# Mutating a minibinder against TadA

The target was the Flp pilus assembly complex ATPase component TadA from Paenibacillus, possibly a single domain of it.

Target sequence: MQTTTKPTNAMEQISSLIAQKKNILLITEDGKGATSLLYSLAASNAKVGFRSLVIEDHRPAVYVPNSDSILFTASNSKQKLSLFDQALLLRADYLYVSELRGTTEISKYFDLIGKGMKGCMTTLVAKDPEHAIRKLSRLFNLSYVDDLSQEDMLFNQRWLASNLHYIVSVRHVQSFTQACTIDDITSVTSDQTGKIRFKSII

Starting minibinder: SEVRDKLQSLKEITEAAEEQGSEDNEAYAHNRLKVLVRYLQRRIAAAEGTGDLSEEFAKLDKMSLDELIAIAEKLF

The predicted pose of the binder on its target:
Amino acid sequence: MQTTTKPTNAMEQISSLIAQKKNILLITEDGKGATSLLYSLAASNAKVGFRSLVIEDHRPAVYVPNSDSILFTASNSKQKLSLFDQALLLRADYLYVSELRGTTEISKYFDLIGKGMKGCMTTLVAKDPEHAIRKLSRLFNLSYVDDLSQEDMLFNQRWLASNLHYIVSVRHVQSFTQACTIDDITSVTSDQTGKIRFKSII
Amino acid sequence: SEVRDKLQSLKEITEAAEEQGSEDNEAYAHNRLKVLVRYLQRRIAAAEGTGDLSEEFAKLDKMSLDELIAIAEKLF
């Protein structure tokens, strides 16, 4: 299934970032299109000698290629959290998680990155990259923490800026030939003063 | 429990960050351990009906990763 008829360079740029083991977040405003793009990217970037772990919440229309890709379908959050615990044991080269539901899943996902995992991709409903960082910075703490200090929020945003390397803005398209449009690819960094920088690379 | 599982995860992050020489992931573990210890201290203070934790929280900023882990384990 082809997912793009507009600038083919955007798909090629994302594939290049995947090959560099960058952590990538796909965002949508309405919750549509990002999961399909994630599965397309997982399929098109699968190759022999590289293990891709794909974790999803329900029975998908997801392929399994000729590569060493592993697809897990989690029926509930408890099973999904167990699969996160095993991701490092499986020595996956790439991790694709179709969505993160709630603070516990978000927290565990970023703990994998904190343990040194690279090449991670997931999705989030957010208006734009700045909103995504603010949303994650509130949500990626422990599910039982009711409030965060301003210092905690600033730390979370800076850490995310250093470890969530790119945000891809995705828009759903009703078309016979494509399911979504890539509106932007944004690099996320922080400068020496700790200010978070967003820069379009397309 | 979610809380005990989180402590184990943070211990693993600490070990990986030291092994990799990753200052960024050491800082991540440190911040998350402070959040966890503050939560545990508040839970105990609420159960005992005791008071201001401001001084206890201020001490955490100066503690090492090993010290924070030891405190968290003591508070379970």
């Amino acid at each position: 299934m082809q997912t793009t008829t507009k600038p083919t360079n955007a798909m090629e740029q994302i594939s290049s970032l995947i090959a560099q083991k960058k952590n990538i977040l796909l965002i949508t405003e309405d919750g549509k299109g990002a999961t399909s793009l994630l599965y397309s990217l997982a399929a098109s970037n699968a190759k022999v000698g590289f293990r891709s772990l794909v974790i999803e919440d329900h029975r998908p229309a997801v392929y399994v290629p000729n590569s060493d890709s592993i697809l897990f379908t989690a029926s509930n959050s408890k099973q999904k959290l167990s699969l996160f615990d095993q991701a490092l044991l499986l020595r996956a080269d790439y991790l694709y998680v179709s969505e993160l539901r709630g603070t516990t899943e978000i927290s565990k996902y970023f703990d994998l990155i904190g343990k040194g995992m690279k090449g991670c991709m997931t999705t989030l409903v957010a208006k734009d990259p700045e909103h995504a960082i603010r949303k994650l910075s509130r949500l990626f703490n422990l599910s039982y923490v009711d409030d965060l200090s301003q210092e905690d929020m600033l730390f979370n945003q800076r850490w995310l800026a250093s470890n969530l390397h790119y945000i891809v803005s995705v828009r759903h398209v009703q078309s016979f030939t494509q399911a979504c449009t890539i509106d932007d690819i944004t690099s996320v960094t922080s400068d020496q003063t700790g200010k978070i920088r967003f820069k379009s690379i397309i | 429990s979610e809380v005990r599982d989180k402590l184990q995860s943070l211990k693993e992050i600490t070990e990986a960050a030291e092994e990799q020489g990753s200052e960024d992931n050491e800082a991540y573990a440190h911040n998350r351990l402070k959040v966890l210890v503050r939560y545990l201290q508040r839970r105990i203070a609420a159960a005992e009906g005791t008071g201001d934790l401001s001084e206890e929280f201020a001490k955490l900023d100066k503690m090492s990763l090993d010290e924070l882990i030891a405190i968290a384990e003591k508070l379970f």

All structures and outcomes here were computed, and none was measured in an assay.

Mutant 1. Binder helix 2 received proline in place of Ala27 and valine in place of Arg38. Ala27 had rested against the target's Phe155, and Arg38 had formed a salt bridge with its Asp152. The mutant was predicted to bind far less tightly than the incumbent, still the starting design. No reliable pose emerged. Proline may have distorted the helix, and valine could not replace the charge pair.

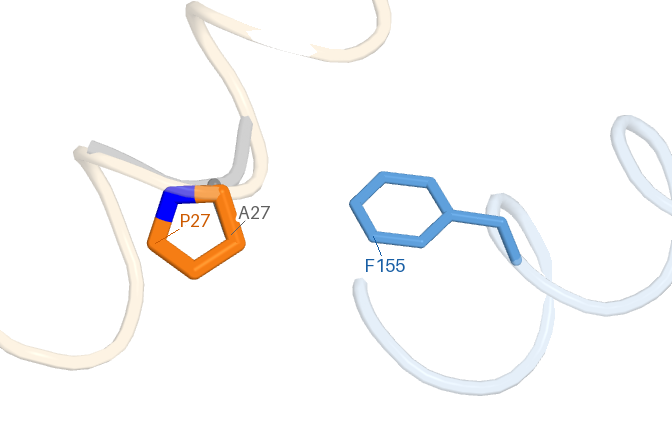
Proline in place of Ala27 near target Phe155, with the old side chain gray, the new one orange and target residues blue. Here and below, any dashes link polar atoms that lie close in one sampled model; some don't hold up in repeat predictions, and the text doesn't count them.

Mutant 2. Helix 1 took leucine in place of Ser9 and asparagine in place of Glu12. Ser9 had hydrogen-bonded to target Asp111 and Lys115, and Glu12 had paired with that lysine's charge. Predicted binding deteriorated sharply, and the binder could not be placed with confidence. Stripping a hydroxyl and a carboxylate from this charged patch plausibly left it poorly satisfied.

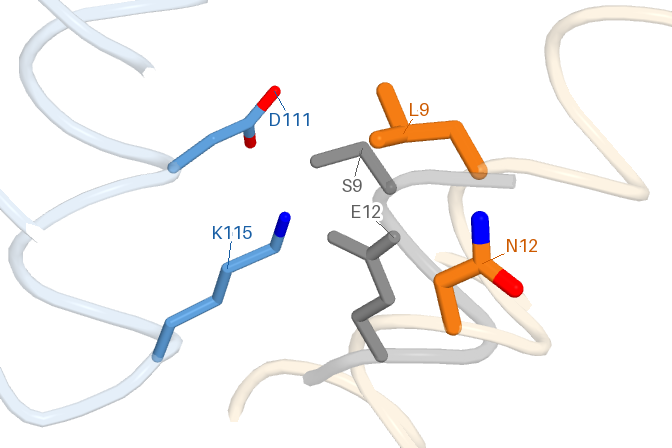
Leucine in place of Ser9 and asparagine in place of Glu12, with target Asp111 and Lys115.

Mutant 3. Helix 2 carried glutamate in place of Asp24, which had hydrogen-bonded to target Asn163, and alanine in place of Tyr39, which had leaned on target Tyr144. In the model, this variant performed worse than the incumbent. The longer Glu24 kept the bond and also reached target Trp159 and Ser162, while Ala39 met target Asp146. Binder Arg32 gained contacts with target Asp111 and Tyr144, but binder Glu2 lost its hold on target Thr104, Ser143 and Tyr144. That loosening of helix 1 may have outweighed the gains.

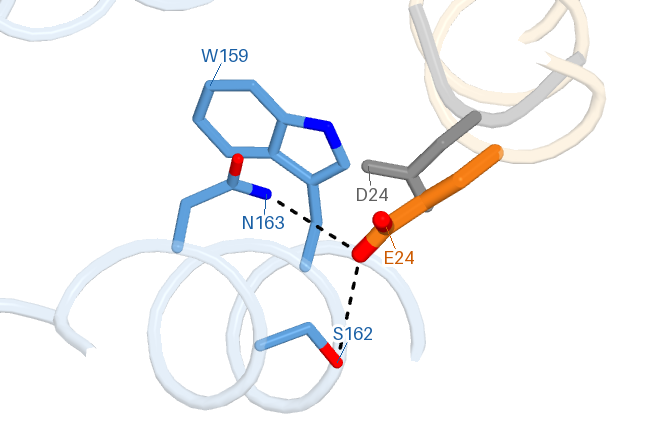
Glutamate in place of Asp24, with target Trp159, Ser162 and Asn163.

Mutant 4. The mutations, both in helix 2, were glutamine in place of Glu26 and asparagine in place of Arg32. Glu26 had no steady target contact, whereas Arg32 had lain against target Phe140 and hydrogen-bonded to Asn141 and Asn156. The pair was predicted to favor complex formation, and this mutant became the incumbent. Gln26 remained out of contact, and Asn32 kept only the Asn141 bond, so the contacts did not explain the gain. A compact, neutral amide may have suited this partly aromatic site, though the mutations were not tested apart.

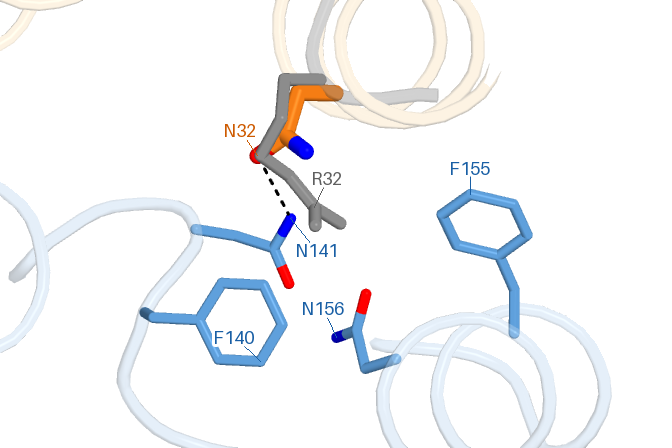
Asparagine in place of Arg32, with target Phe140, Asn141, Phe155 and Asn156.

Mutant 5. Serine went in place of Glu12 in helix 1, and arginine in place of Ala27 in helix 2. The old residues had supplied the salt bridge to target Lys115 and packing against target Phe155. Against the incumbent, the mutant lost heavily on predicted binding. Ser12 merely touched Lys115, and Arg27, while still on Phe155, brought its positive charge close to target Arg158. Binder Asp24 also lost its bond to target Asn163. A missing attraction and a new repulsion probably both contributed.

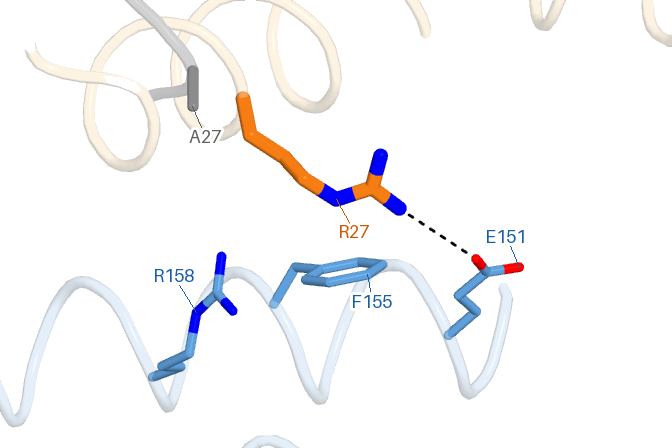
Arginine in place of Ala27, with target Glu151, Phe155 and Arg158.

Mutant 6. This design had lysine in place of Val3 in helix 1 and glutamate in place of Ala47 in helix 2. Neither old residue steadily touched the target in the incumbent. The modelled complex bound more tightly, and both mutations were carried forward in the new incumbent. Glu47 made no steady contact, but Lys3 lay against target Tyr144, which binder Lys6 and Asn32 now engaged too. Binder Glu12 added packing on target Lys115, while contacts with target Leu142, Leu148 and Asn163 lapsed. Fuller enclosure of Tyr144, helped by lysine's long aliphatic stem, was a plausible cause.

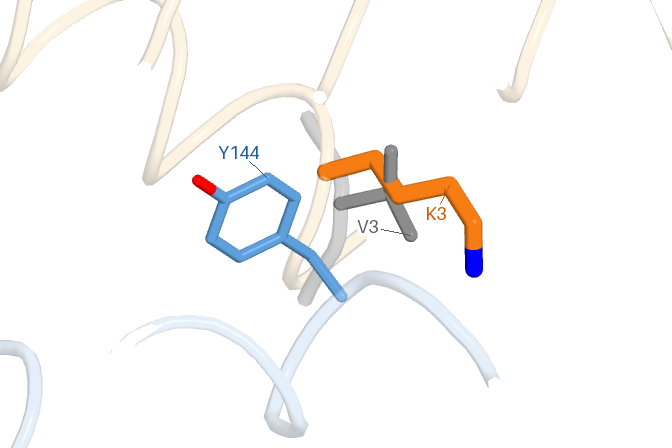
Lysine in place of Val3, with target Tyr144.

Mutant 7. Helix 2 received glutamine in place of Asn31 and glycine in place of Tyr39, residues that had packed against target Phe155 and Val145, respectively. Predicted binding held steady, and the incumbent was retained. Gln31 stayed on Phe155 and added a hydrogen bond to target Asp152, while Gly39 only grazed Val145. Binder Lys3 gained a bond to the backbone of target Tyr144. Either the ring at 39 mattered little, or the new bonds offset its loss.

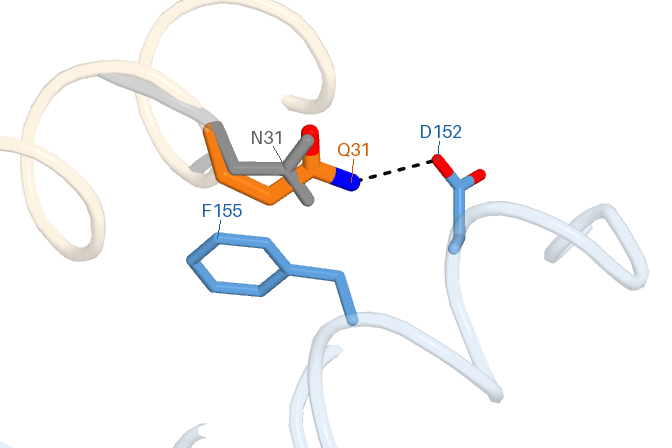
Glutamine in place of Asn31, with target Asp152 and Phe155.

Mutant 8. Glycine went in place of Lys6 in helix 1, and alanine in place of Val35 in helix 2. Lys6 had made a hydrogen bond to target Ser107, a salt bridge to Asp111 and a contact with Tyr144. Val35 had nestled against target Asn141, Tyr144 and Val145. The variant was predicted to perform worse than the incumbent. It adopted a different pose, with Gly6 brushing target Leu89 and Ala35 against target Phe72. Truncating both side chains probably left too little to anchor the original arrangement.

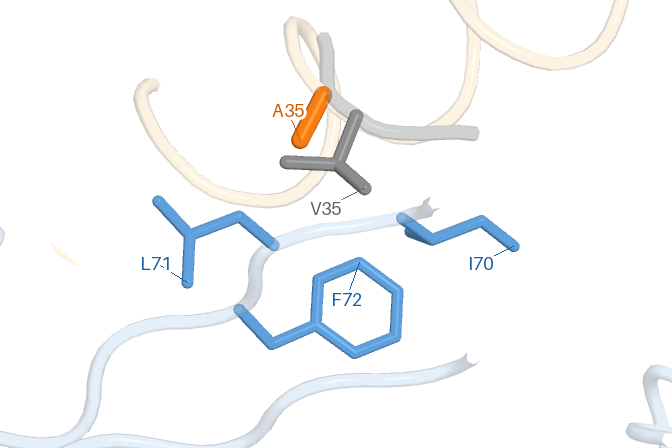
Alanine in place of Val35, with target Ile70, Leu71 and Phe72 and the old binder laid onto the new pose.

Mutant 9. The mutations were histidine in place of Ile13 in helix 1 and threonine in place of Asn25 in helix 2. Ile13 had covered target Asp111, Gly114 and Lys115, and Asn25 had hydrogen-bonded to target Trp159 and the Gly114 backbone. Together the changes were predicted to strongly disfavor complex formation. His13 bonded to that backbone but left Asp111, and Thr25 made only glancing contacts. Binder Arg42 gained a salt bridge to target Asp147, while binder Asp61 approached the like-charged target Glu151. Losing the amide's bonds and the close fit around Gly114 may have been decisive.

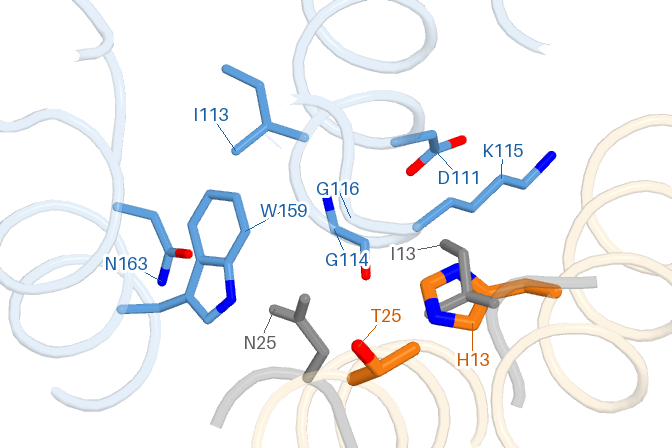
Histidine in place of Ile13 and threonine in place of Asn25, with target residues including Asp111, Gly114, Lys115 and Trp159.

Mutant 10. Helix 1 took isoleucine in place of Lys6 and tyrosine in place of Ser9. Both old residues had bonded to target Asp111, with Lys6 also reaching target Ser107 and Tyr144. The prediction had this mutant losing to the incumbent by a wide margin, with no dependable pose. Isoleucine offered Asp111 no countercharge, and tyrosine, like leucine earlier, may have been too bulky for position 9.

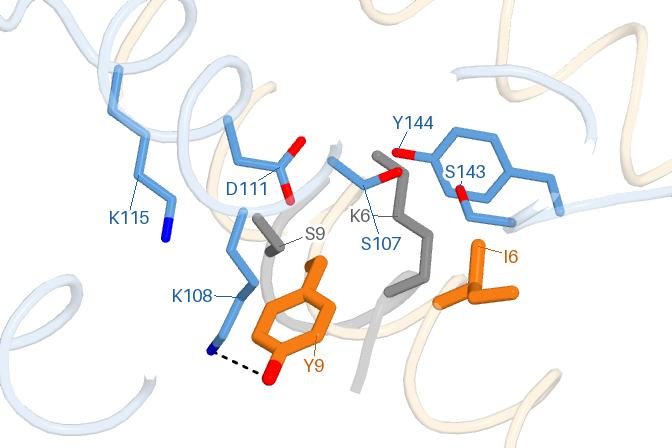
Isoleucine in place of Lys6 and tyrosine in place of Ser9, with target residues including Ser107, Asp111 and Tyr144.

Mutant 11. This design carried tryptophan in place of Glu12 in helix 1 and methionine in place of Ala27 in helix 2. Glu12 had packed and paired with target Lys115, and Ala27 had touched target Phe155. The complex was predicted to bind less tightly than the incumbent's. Trp12 lay against target Leu88 and Lys115, Met27 stayed on Phe155, and binder Val35 regained target Leu148. The extra hydrophobic contact apparently did not repay the lost salt bridge.

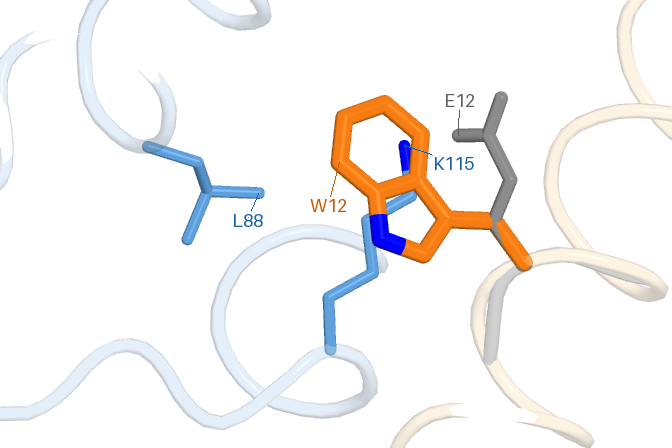
Tryptophan in place of Glu12, with target Leu88 and Lys115.

Mutant 12. Glutamine went in place of Ala16 in helix 1, beside target Lys115, and methionine in place of Val35 in helix 2, against target Asn141, Tyr144 and Val145. Computed binding deteriorated greatly. Gln16 still touched Lys115, but binder Gln20 lost its bond to that residue's backbone. Met35 kept Asn141 but traded Tyr144 and Val145 for target Leu148 and Asp152. Both sites may have been too snug for longer side chains.

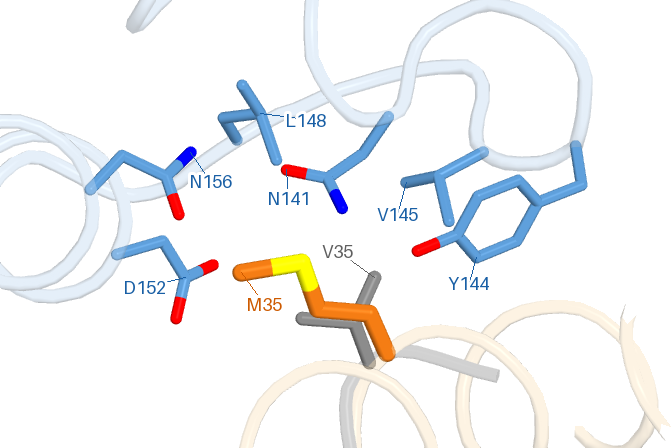
Methionine in place of Val35, with target Asn141, Tyr144, Val145, Leu148, Asp152 and Asn156.

Mutant 13. The mutations were glutamate in place of Lys6 in helix 1 and tyrosine in place of Asp24 in helix 2. Lys6 had engaged target Ser107, Asp111 and Tyr144, whereas Asp24 only skimmed target Trp159, Ser162 and Asn163. The modelled variant performed far worse than the incumbent and yielded no trustworthy pose. Reversing the charge beside Asp111 was the likelier cause, though the bulk of Tyr24 could have contributed.

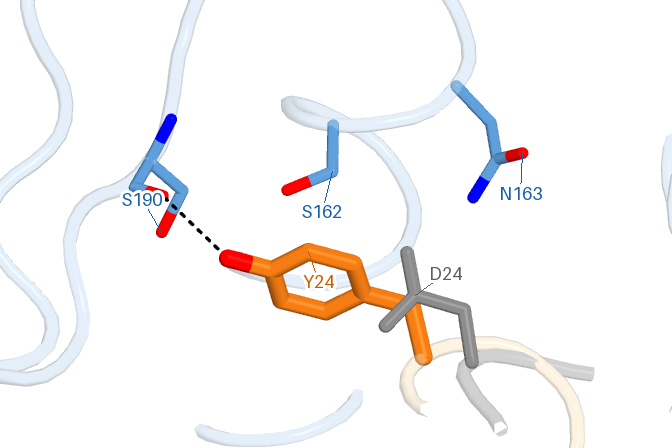
Tyrosine in place of Asp24, with target Ser162, Asn163 and Ser190.

Mutant 14. Helix 2 received aspartate in place of Asn25, the partner of target Gly114 and Trp159, and glutamine in place of Leu36, which had rested on target Tyr144. The pair was predicted to weigh heavily against complex formation, and the pose was uncertain. Aspartate matched asparagine in shape but could not donate a hydrogen bond to a backbone carbonyl, which may have mattered at Gly114. Glutamine probably made a poorer neighbor for the aromatic ring.

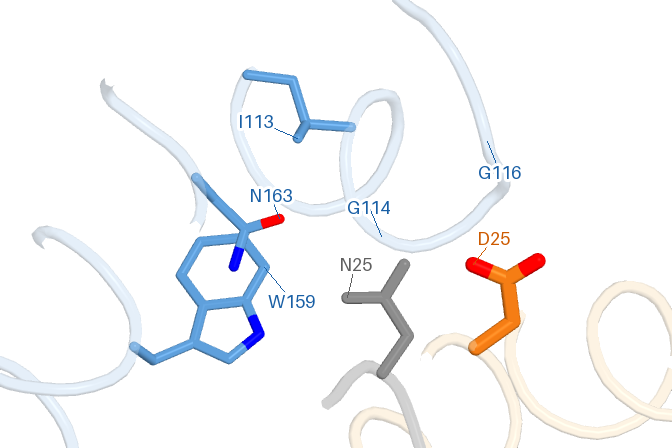
Aspartate in place of Asn25, with target Ile113, Gly114, Gly116, Trp159 and Asn163.

Mutant 15. Phenylalanine went in place of Ile13 in helix 1, and histidine in place of Asn32 in helix 2. Ile13 had covered target Asp111, Gly114 and Lys115, and Asn32 had bonded to target Asn141 and Tyr144. Against the incumbent, this mutant lost badly on predicted binding. Both new residues kept those partners, and His32 added target Phe140 and Asn156. However, binder Glu2 lost its bond to target Thr104, and binder Glu12 and Asn25 lost some packing. The rings may have nudged the helices out of position, although the contacts alone poorly explained so large a drop.

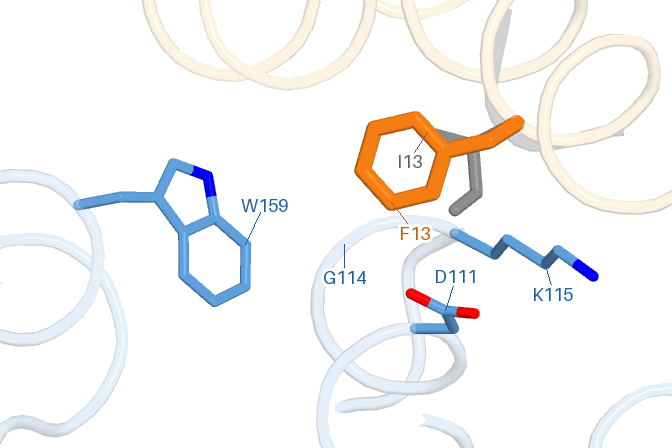
Phenylalanine in place of Ile13, with target Asp111, Gly114, Lys115 and Trp159.

The best design overall was mutant 6, which differed from the start by Lys3, Gln26, Asn32 and Glu47. It had a confidently modelled interface and was predicted to bind better than the starting design.

Final minibinder: SEKRDKLQSLKEITEAAEEQGSEDNQAYAHNNLKVLVRYLQRRIAAEEGTGDLSEEFAKLDKMSLDELIAIAEKLF

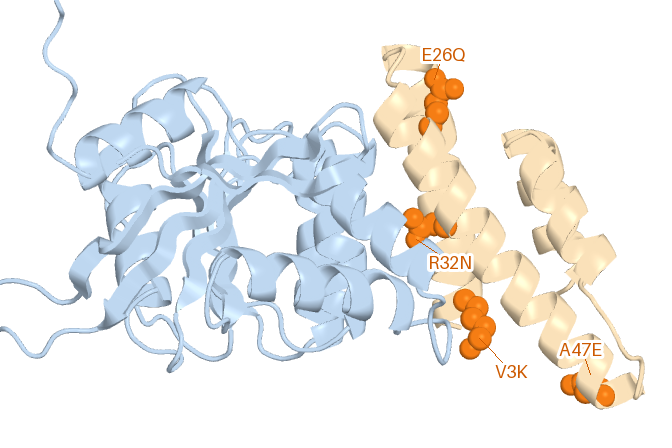
The final complex, with the target pale blue, the binder pale orange and side chains that differ from the start as orange spheres.

Because mutations came in pairs, preferences at single positions remained inferences. On helix 1, the predictions favored matching the target's charges: a positive residue at 6 and a small hydrogen-bonding one at 9 for Asp111, and an acid at 12 for Lys115. They also favored aliphatic Ile13 and small Ala16 against the target's Gly114–Lys115 stretch.

On helix 2, they favored an amide at 25 for target Gly114 and Trp159, alanine at 27 against target Phe155, and a compact polar residue at 32 for target Asn141. Target Tyr144 appeared best surrounded by binder Lys3, Lys6, Asn32, Val35 and Leu36, with valine seemingly the best size tried at 35. Binder Tyr28, which met target Asp111, Phe140 and Trp159, was never varied, and the salt bridge from binder Arg38 to target Asp152 was removed only alongside a proline mutation. Positions 31 and 39 tolerated a joint change.

The predictions argued against proline within helix 2, like charges near target Asp111 or Arg158, broken salt bridges, and added bulk at binder positions 9, 13, 16 and 35, even when it brought new contacts.